User: Which surface of its target does this binder cover? The target is GTP-dependent dephospho-CoA kinase from Hadesarchaea archaeon, and the design is a 67-residue minibinder.

Target: MRLPEHLRDRLKKPWGRVFPDMREALGYVRSLRPVRIVTVGDRVTATLLEEGVRPDVCVVDFKTLRSPLSGEERRRLEELDLPERRVVNPPAVLSRELWEAFDLPPPLKIVVEGEEDLATLAAVVKSPPGTVVLYGQPGEGVVVVEVERVRREVEALLREFGGGPPAPR

Starting binder: QNLPDFTDSERFLFFLFLRIFRRMERRLESDDGEDDEEFRERFERLSNSFFRFFKRIEERREEEESQ

Computed backbone of the complex, before any changes:
């Protein structure tokens, strides 16, 4: 299975919501005055903490990084004391457990057994307006997602999952 | 070929899909094909959902331009 070439070409264009590192991303994020910050991924969560900012919700798996975090990054994640919900999410799925975890109030650490990539979709749909979601794009940096700018399109995409995840609201 | 630029929301979705697709391609290339058959089916369904979604966006834009 390979990504169609016409989609790859459309995705090569630069855009202004990807930042080379968390410090630059935070310059933009602070200007938005978000009501909630959600991080998806161990490294993006660790780098946010390194900048002295705590997420309201973080999604981590502690197991999927083949390039291990630095000792300091790991320590920061392990010392992050938020209420925790552990969920199972198999690869290529947005499970009911992961979907429903976003119903819990912040502050919250969602620990995923499996793959957490699709959690960004749940975070967009289930978070209130004014939420910002941060995730890492390998080779590109930190992606900043303003949920209200993308919510309608993500809801439409989730309907394409063919009865996939449990119904959003 | 120069297609219209993606909107901000389409761009976020394409970046997210690209990240997911690359990670899952790597998983398929690592070995152990038998235990991966359920994964391959799920990945194919997910990919098809994304492709259908993006095709629908293109069709909607073409209709709007014809008005």
């Amino acid at each position: 299975m390979r990504l169609p070439e016409h989609l790859r070409d459309r995705l090569k264009k630069p855009w202004g919501r990807v930042f080379p590192d968390m410090r630059e991303a935070l310059g933009y994020v602070r200007s938005l005055r978000p009501v909630r910050i959600v991080t998806v991924g161990d490294r993006v969560t660790a780098t946010l903490l390194e900048e002295g900012v705590r997420p309201d919700v973080c999604v981590v798996d502690f197991k999927t990084l083949r390039s291990p975090l630095s000792g300091e990054e790991r320590r920061r994640l392990e010392e992050l004391d938020l209420p925790e919900r552990r969920v199972v999410n198999p690869p290529a799925v947005l499970s009911r457990e992961l979907w429903e975890a976003f119903d819990l109030p912040p502050p919250l650490k969602i620990v995923v057994e499996g793959e957490e990539d699709l959690a960004t979709l749940a975070a967009v749909v289930k978070s209130p307006p004014g939420t910002v979601v941060l995730y890492g794009q390998p080779g590109e940096g930190v992606v900043v997602v303003e949920v209200e700018r993308v919510r309608r399109e993500v809801e439409a995409l989730l309907r394409e999952f063919g009865g996939g995840p449990p119904a959003p609201r | 070929q120069n297609l219209p630029d993606f909107t901000d929301s389409e761009r976020f979705l394409f970046f997210l899909f690209l990240r997911i697709f690359r990670r899952m391609e790597r998983r398929l290339e690592s070995d152990d094909g038998e235990d991966d058959e359920e994964f391959r089916e799920r990945f194919e369904r997910l990919s098809n959902s994304f492709f259908r979604f993006f095709k629908r966006i293109e069709e909607r834009r073409e209709e709007e331009e014809s008005q």

Model: It covers a hydrophobic surface rimmed with charges. Binder helix 1 runs from the target's W15 and V150, past L121, to the acidic E115 and D117. Helix 2 lies against the target's P91, A92 and the helix bearing L157, E160 and F161. Both helices also touch the target's N-terminal stretch. All structures and outcomes here are computed, and none is confirmed by experiment.

User: Each candidate carries substitutions in the binder and is compared with the incumbent, the best design so far. Is L3→D/F15→V predicted to leave binding intact?

Model: Yes, essentially untouched, so the starting design stays. Binder position 3 only grazes the target either way. Valine at 15 still rests on the target's W15 and Q137 but no longer reaches V18, which suggests that the full phenyl ring is dispensable.

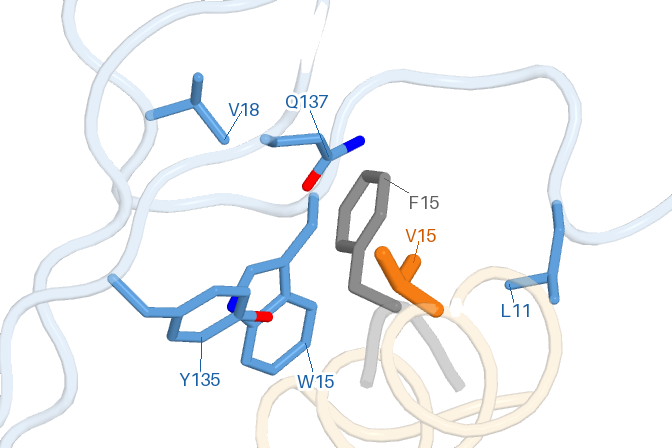
Binder F15→V beside target W15, V18 and Q137, with the old side chain gray, the new one orange and target residues blue. The close-ups each come from a single predicted structure, whose polar contacts are dashed; the text counts only contacts that most of the models share.

User: Is R19→K a predicted improvement or a regression?

Model: A large improvement, and it becomes the incumbent. Lysine keeps arginine's salt bridge to target D117 and its hydrogen bond to the G136 backbone, and adds packing against D117, Y135 and P138. The slimmer side chain probably fits this site more snugly while delivering the same charge.

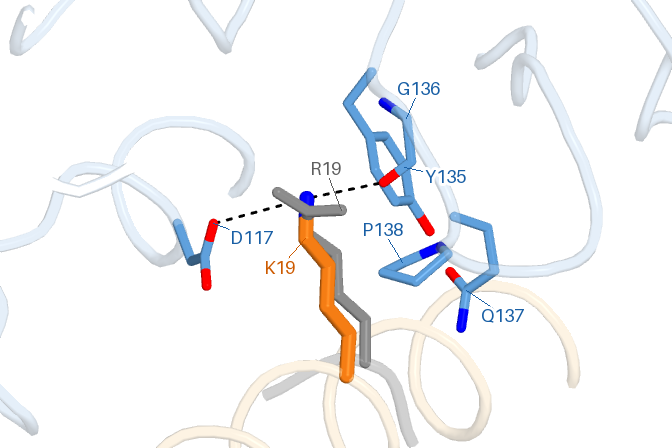
Binder R19→K with target D117, Y135, G136 and P138.

User: Should F14→L/E58→Q be considered a downgrade?

Model: Yes, a steep predicted downgrade. Binder F14 spans the target's L3, L7 and L11, whereas leucine reaches only L11. Glutamine at 58 also gives up the hydrogen bond to target H6. Both loosen the hold on the target's N-terminal stretch, and their shares can't be separated.

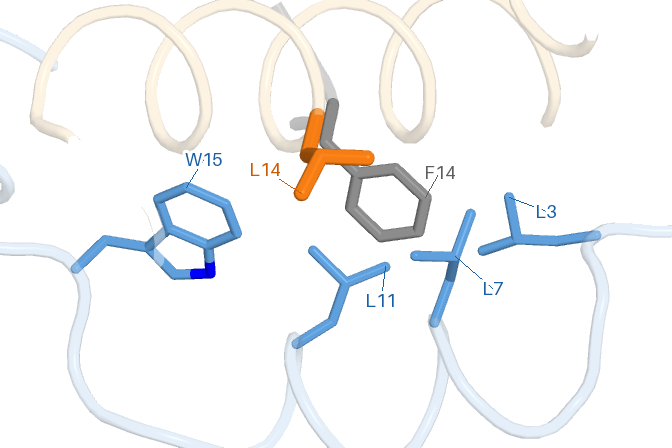
Binder F14→L with target L3, L7 and L11.

User: Does L46→V bring about stronger binding in the model?

Model: No, predicted binding weakens. Binder L46 nestles among the target's A92, L118 and F161, while valine touches only A92. It is probably too short to fill that hydrophobic pocket.

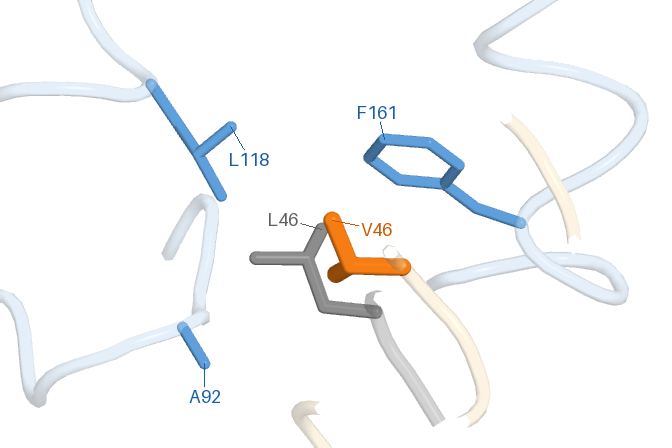
Binder L46→V with target A92, L118 and F161.

User: Tell me whether D5→S/D8→E/L16→V affects binding.

Model: It seems to: predicted binding weakens sharply, and the model cannot place the binder reliably. In the incumbent, binder D5 and D8 pair with target K13 and R149, and L16 lies on T120, L121 and Y135. Shortening that leucine could leave a gap, but no one substitution can be blamed.

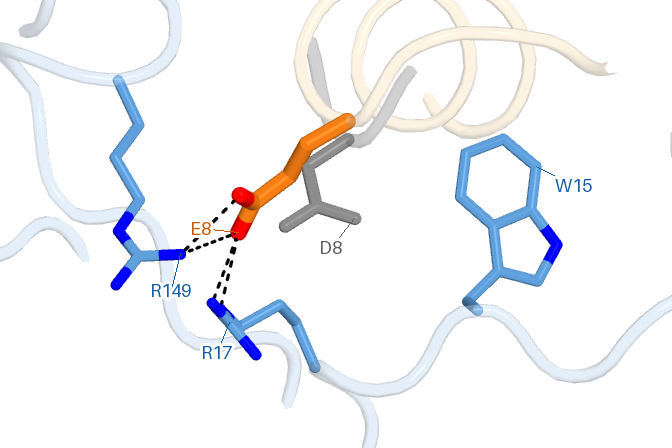
Binder D8→E with target W15, R17 and R149.

User: Is F6→Q/F21→W/L46→I likely to be harmful?

Model: Yes, the prediction is much worse. Glutamine at 6 abandons phenylalanine's packing on target L7 and R10, and isoleucine at 46 misses target L118, as valine does. Tryptophan at 21 extends from target M1 to R2 and L3, but those added contacts don't rescue the combination.

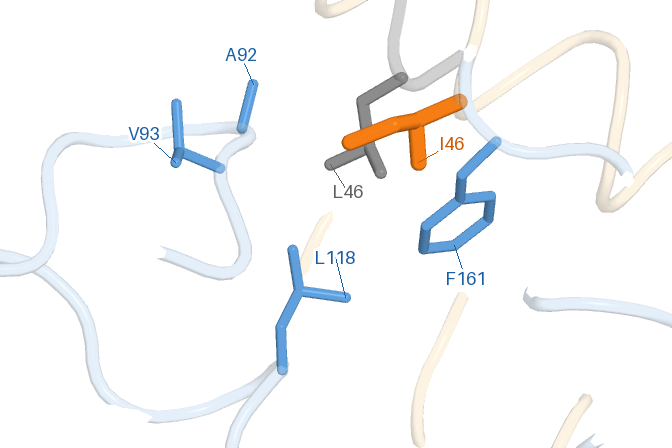
Binder L46→I with target A92, L118 and F161.

User: Does R23→Y leave binding intact?

Model: No, it severely impairs predicted binding, and no dependable complex emerges. Binder R23 forms salt bridges with both E115 and D117 on the target. Tyrosine is uncharged, so the likely cause is that this acidic pair loses a positive partner.

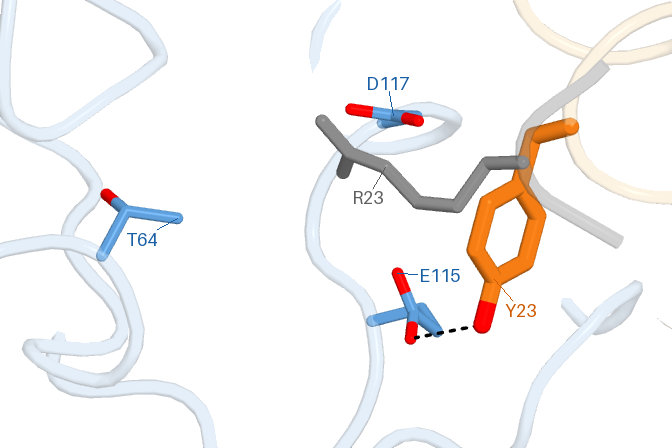
Binder R23→Y with target E115 and D117.

User: Is S9→M an improvement or a regression?

Model: A large predicted regression, with the binder's position left uncertain. Binder S9 sits against the target's V150 and E153. A spot that suits so small a residue may have no room for methionine.

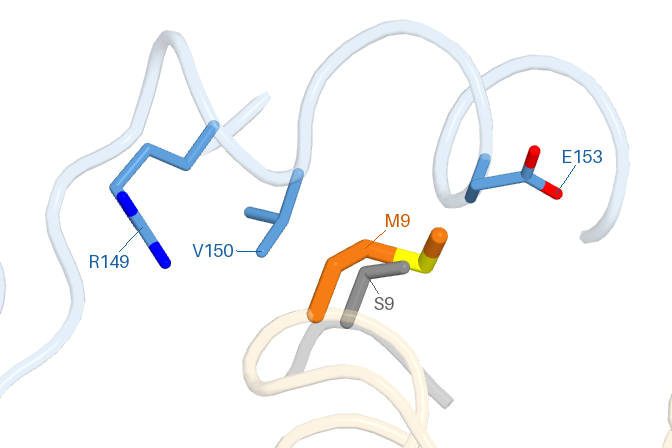
Binder S9→M with target R149, V150 and E153.

User: Would D5→M/F53→Y/R56→E count as a downgrade?

Model: Yes, a major predicted downgrade, without a trustworthy binding pose. It removes the charge that pairs binder D5 with target K13, and adds a hydroxyl to a ring lying on target E153, A156, L157 and E160. It also turns position 56, a salt-bridge partner of E160, into an acid. Repulsion there is plausible, though not isolated.

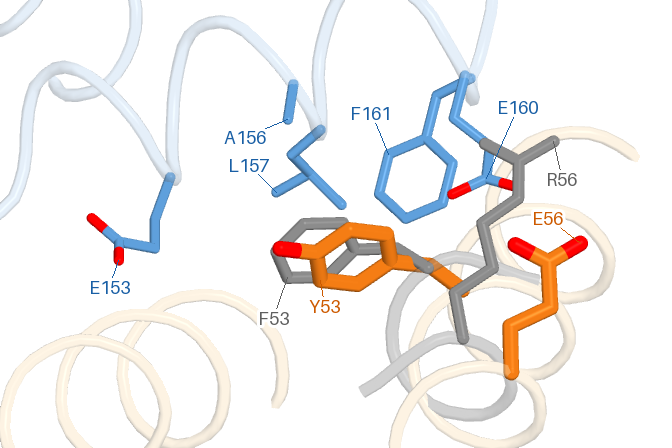
Binder F53→Y/R56→E with target E153, A156, L157 and E160.

User: Is K19→H/S49→A expected to strengthen binding?

Model: No, predicted binding falls a long way. Histidine, shorter and mostly neutral, only brushes target D117, G136 and P138, losing lysine's salt bridge and hydrogen bond. Alanine at 49 still touches target E160 and F161 but cannot donate serine's hydrogen bond to the E160 backbone. Either loss could matter.

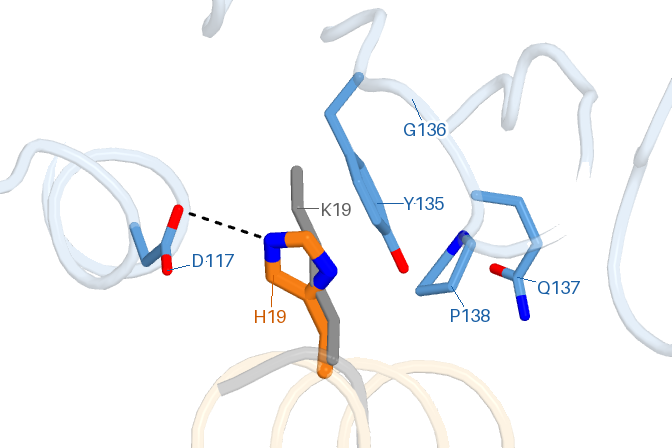
Binder K19→H with target D117, G136 and P138.

User: Does S47→A/R52→A/F53→Q affect binding?

Model: It seems to: predicted binding is far weaker, and the model finds no convincing arrangement. In the incumbent, binder S47 touches target M1, R52 grips E160 by both side chain and backbone, and F53 covers the neighbouring helix surface. Removing a charge and a ring together may strip too much from helix 2.

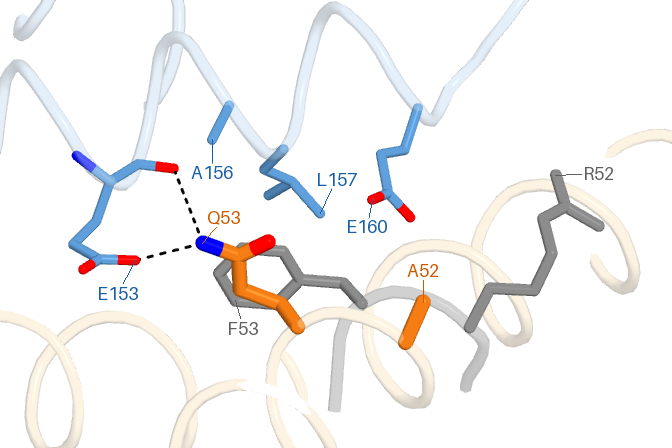
Binder R52→A/F53→Q with target E153, A156, L157 and E160.

User: Is D8→S/E58→K likely to hurt?

Model: Yes, the predicted harm is large. Serine at 8 loses the salt bridge to target R149 and merely skims W15. Lysine at 58 loses the hydrogen bond to target H6 and finds no lasting partner. Acids probably suit these positions because basic target residues lie nearby.

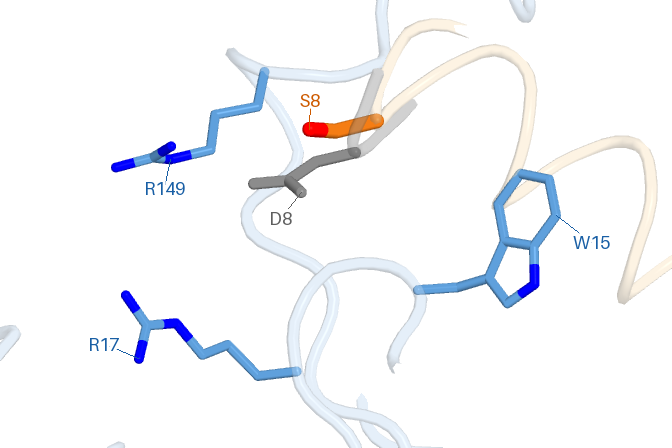
Binder D8→S with target W15, R17 and R149.

User: Does S49→M preserve binding?

Model: No, it impairs predicted binding. Methionine packs against target L157 and F161, but serine's hydrogen bond to the E160 backbone disappears, as does the one from binder R52. The greasier contact apparently cannot replace those bonds.

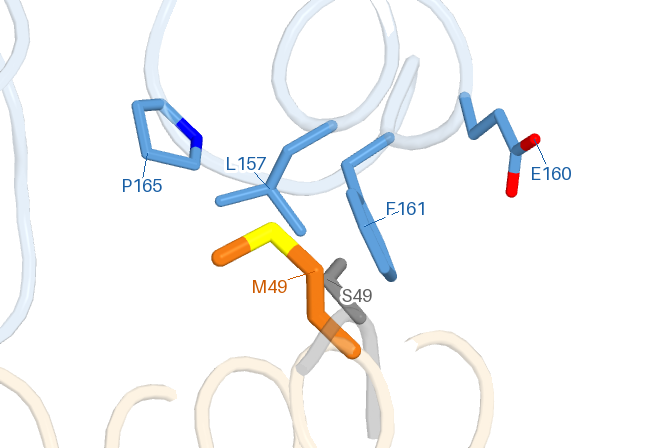
Binder S49→M with target L157, E160 and F161.

User: Is E38→Q/E58→L an improvement or a regression?

Model: A predicted regression. Binder position 38 has no stable contact with the target in either form. Leucine at 58 trades the hydrogen bond to target H6 for a faint touch on L7. That makes 58 the likelier cause, although an indirect effect from 38 remains possible.

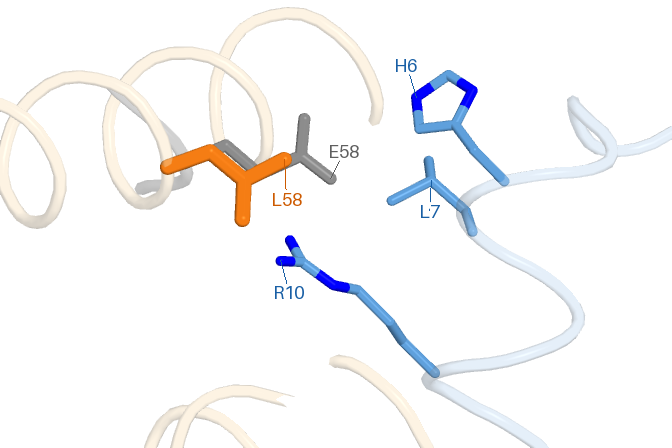
Binder E58→L with target H6, L7 and R10.

User: Should F50→L/R56→M be considered a downgrade?

Model: Yes, a large one by prediction, and the docking becomes unreliable. Binder F50 rests on target L157 and F161, and R56 pairs with E160. The candidate shrinks the first and neutralizes the second, so lost packing, lost charge or both may be responsible.

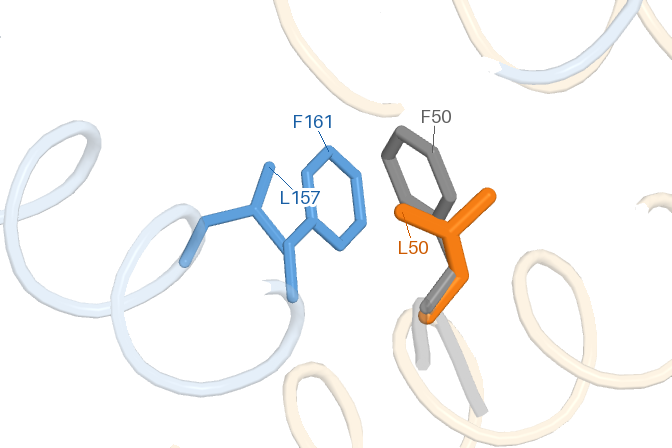
Binder F50→L with target L157 and F161.

User: Does R42→I/L46→M/S49→Y give stronger binding?

Model: No, predicted binding is much weaker, with no credible placement of the binder. The incumbent's R42 and S49 hydrogen-bond to the target backbone at P91 and E160, and its L46 fills the pocket between them. Isoleucine cannot make the first bond and tyrosine may crowd the second site, but the individual effects are unresolved.

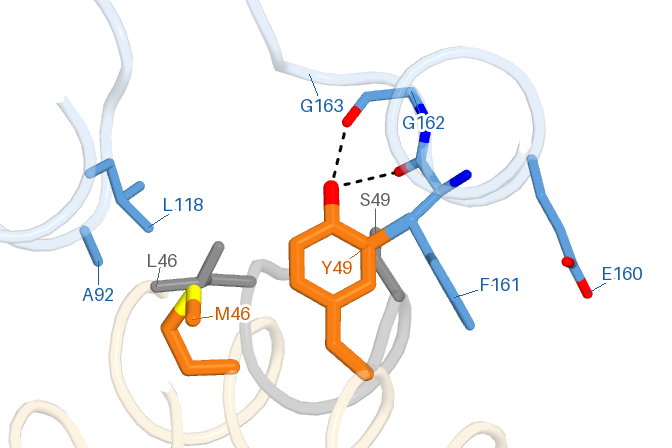
Binder L46→M/S49→Y with target A92, L118, E160 and F161.

User: Tell me whether F39→L/R56→K/R61→H affects binding.

Model: It seems to: predicted binding improves, making this the incumbent. Leucine at 39 keeps the contact with target P91, and lysine at 56 keeps the salt bridge to E160. Histidine at 61 removes a positive charge that sat close to target R10. Relief of that repulsion is a reasonable explanation, though it isn't tested alone.

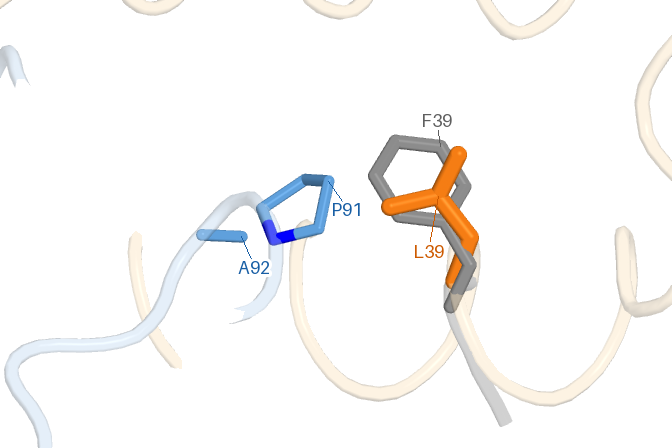
Binder F39→L with target P91 and A92.

User: Is D8→E/F15→M likely to be harmful?

Model: No, it is predicted to be beneficial, and it takes over as the incumbent. The longer acid at 8 switches its salt bridge from target R149 to R17. Methionine at 15 keeps target W15 and Q137, including the backbone hydrogen bond to Q137, and exchanges V18 for L11. Either could supply the gain. D8→E also appears in the much poorer D5→S/D8→E/L16→V candidate, which suggests that the trouble there comes from its companions or from the combination.

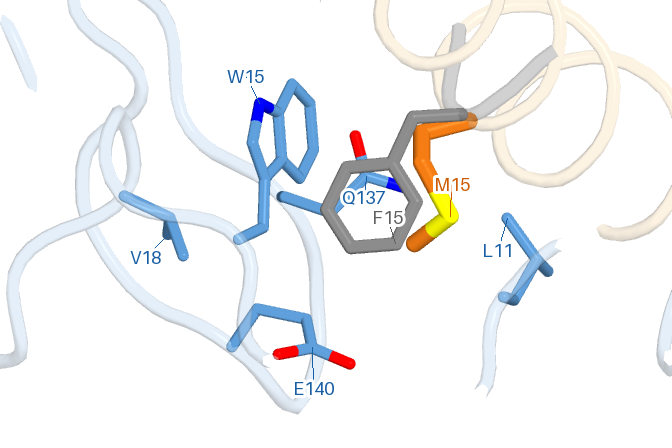
Binder F15→M with target L11, W15, V18 and Q137.

User: Which design comes out best, and what does this target want from a binder?

Model: The best carries D8→E/F15→M/R19→K/F39→L/R56→K/R61→H. It is predicted to bind far better than the starting design, with a confidently modelled interface.

Final binder: QNLPDFTESERFLFMLFLKIFRRMERRLESDDGEDDEELRERFERLSNSFFRFFKKIEERHEEEESQ

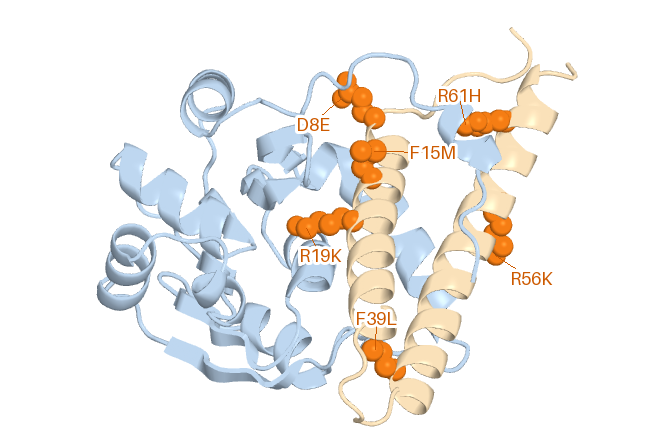
The final complex, with the target pale blue, the binder pale orange and the side chains that differ from the start as orange spheres.

The predictions favor a well-filled hydrophobic centre. The clearest case is leucine at binder position 46, reaching target A92, L118 and F161. Binder F6, F14, L16, F50 and F53 also look worth keeping, though they change only in combinations. Positions 15 and 39 can do without an aromatic ring.

Around that centre, they favor matched charges: lysine at binder 19 for target D117 and the G136 backbone, arginine at 23 for E115 and D117, and positive residues at 52 and 56 for E160. On evidence from combined substitutions, they also favor an acid at binder 8 near target R17 or R149, glutamate at 58 for H6, and histidine over arginine at 61 near R10.

Binder positions 9 and 49 do best with serine, the first apparently for its size and the second for its hydrogen bond to the target backbone. The predictions argue against adding bulk at those two sites, shortening the leucine at 46, or removing the positive charges that face the target's acidic residues.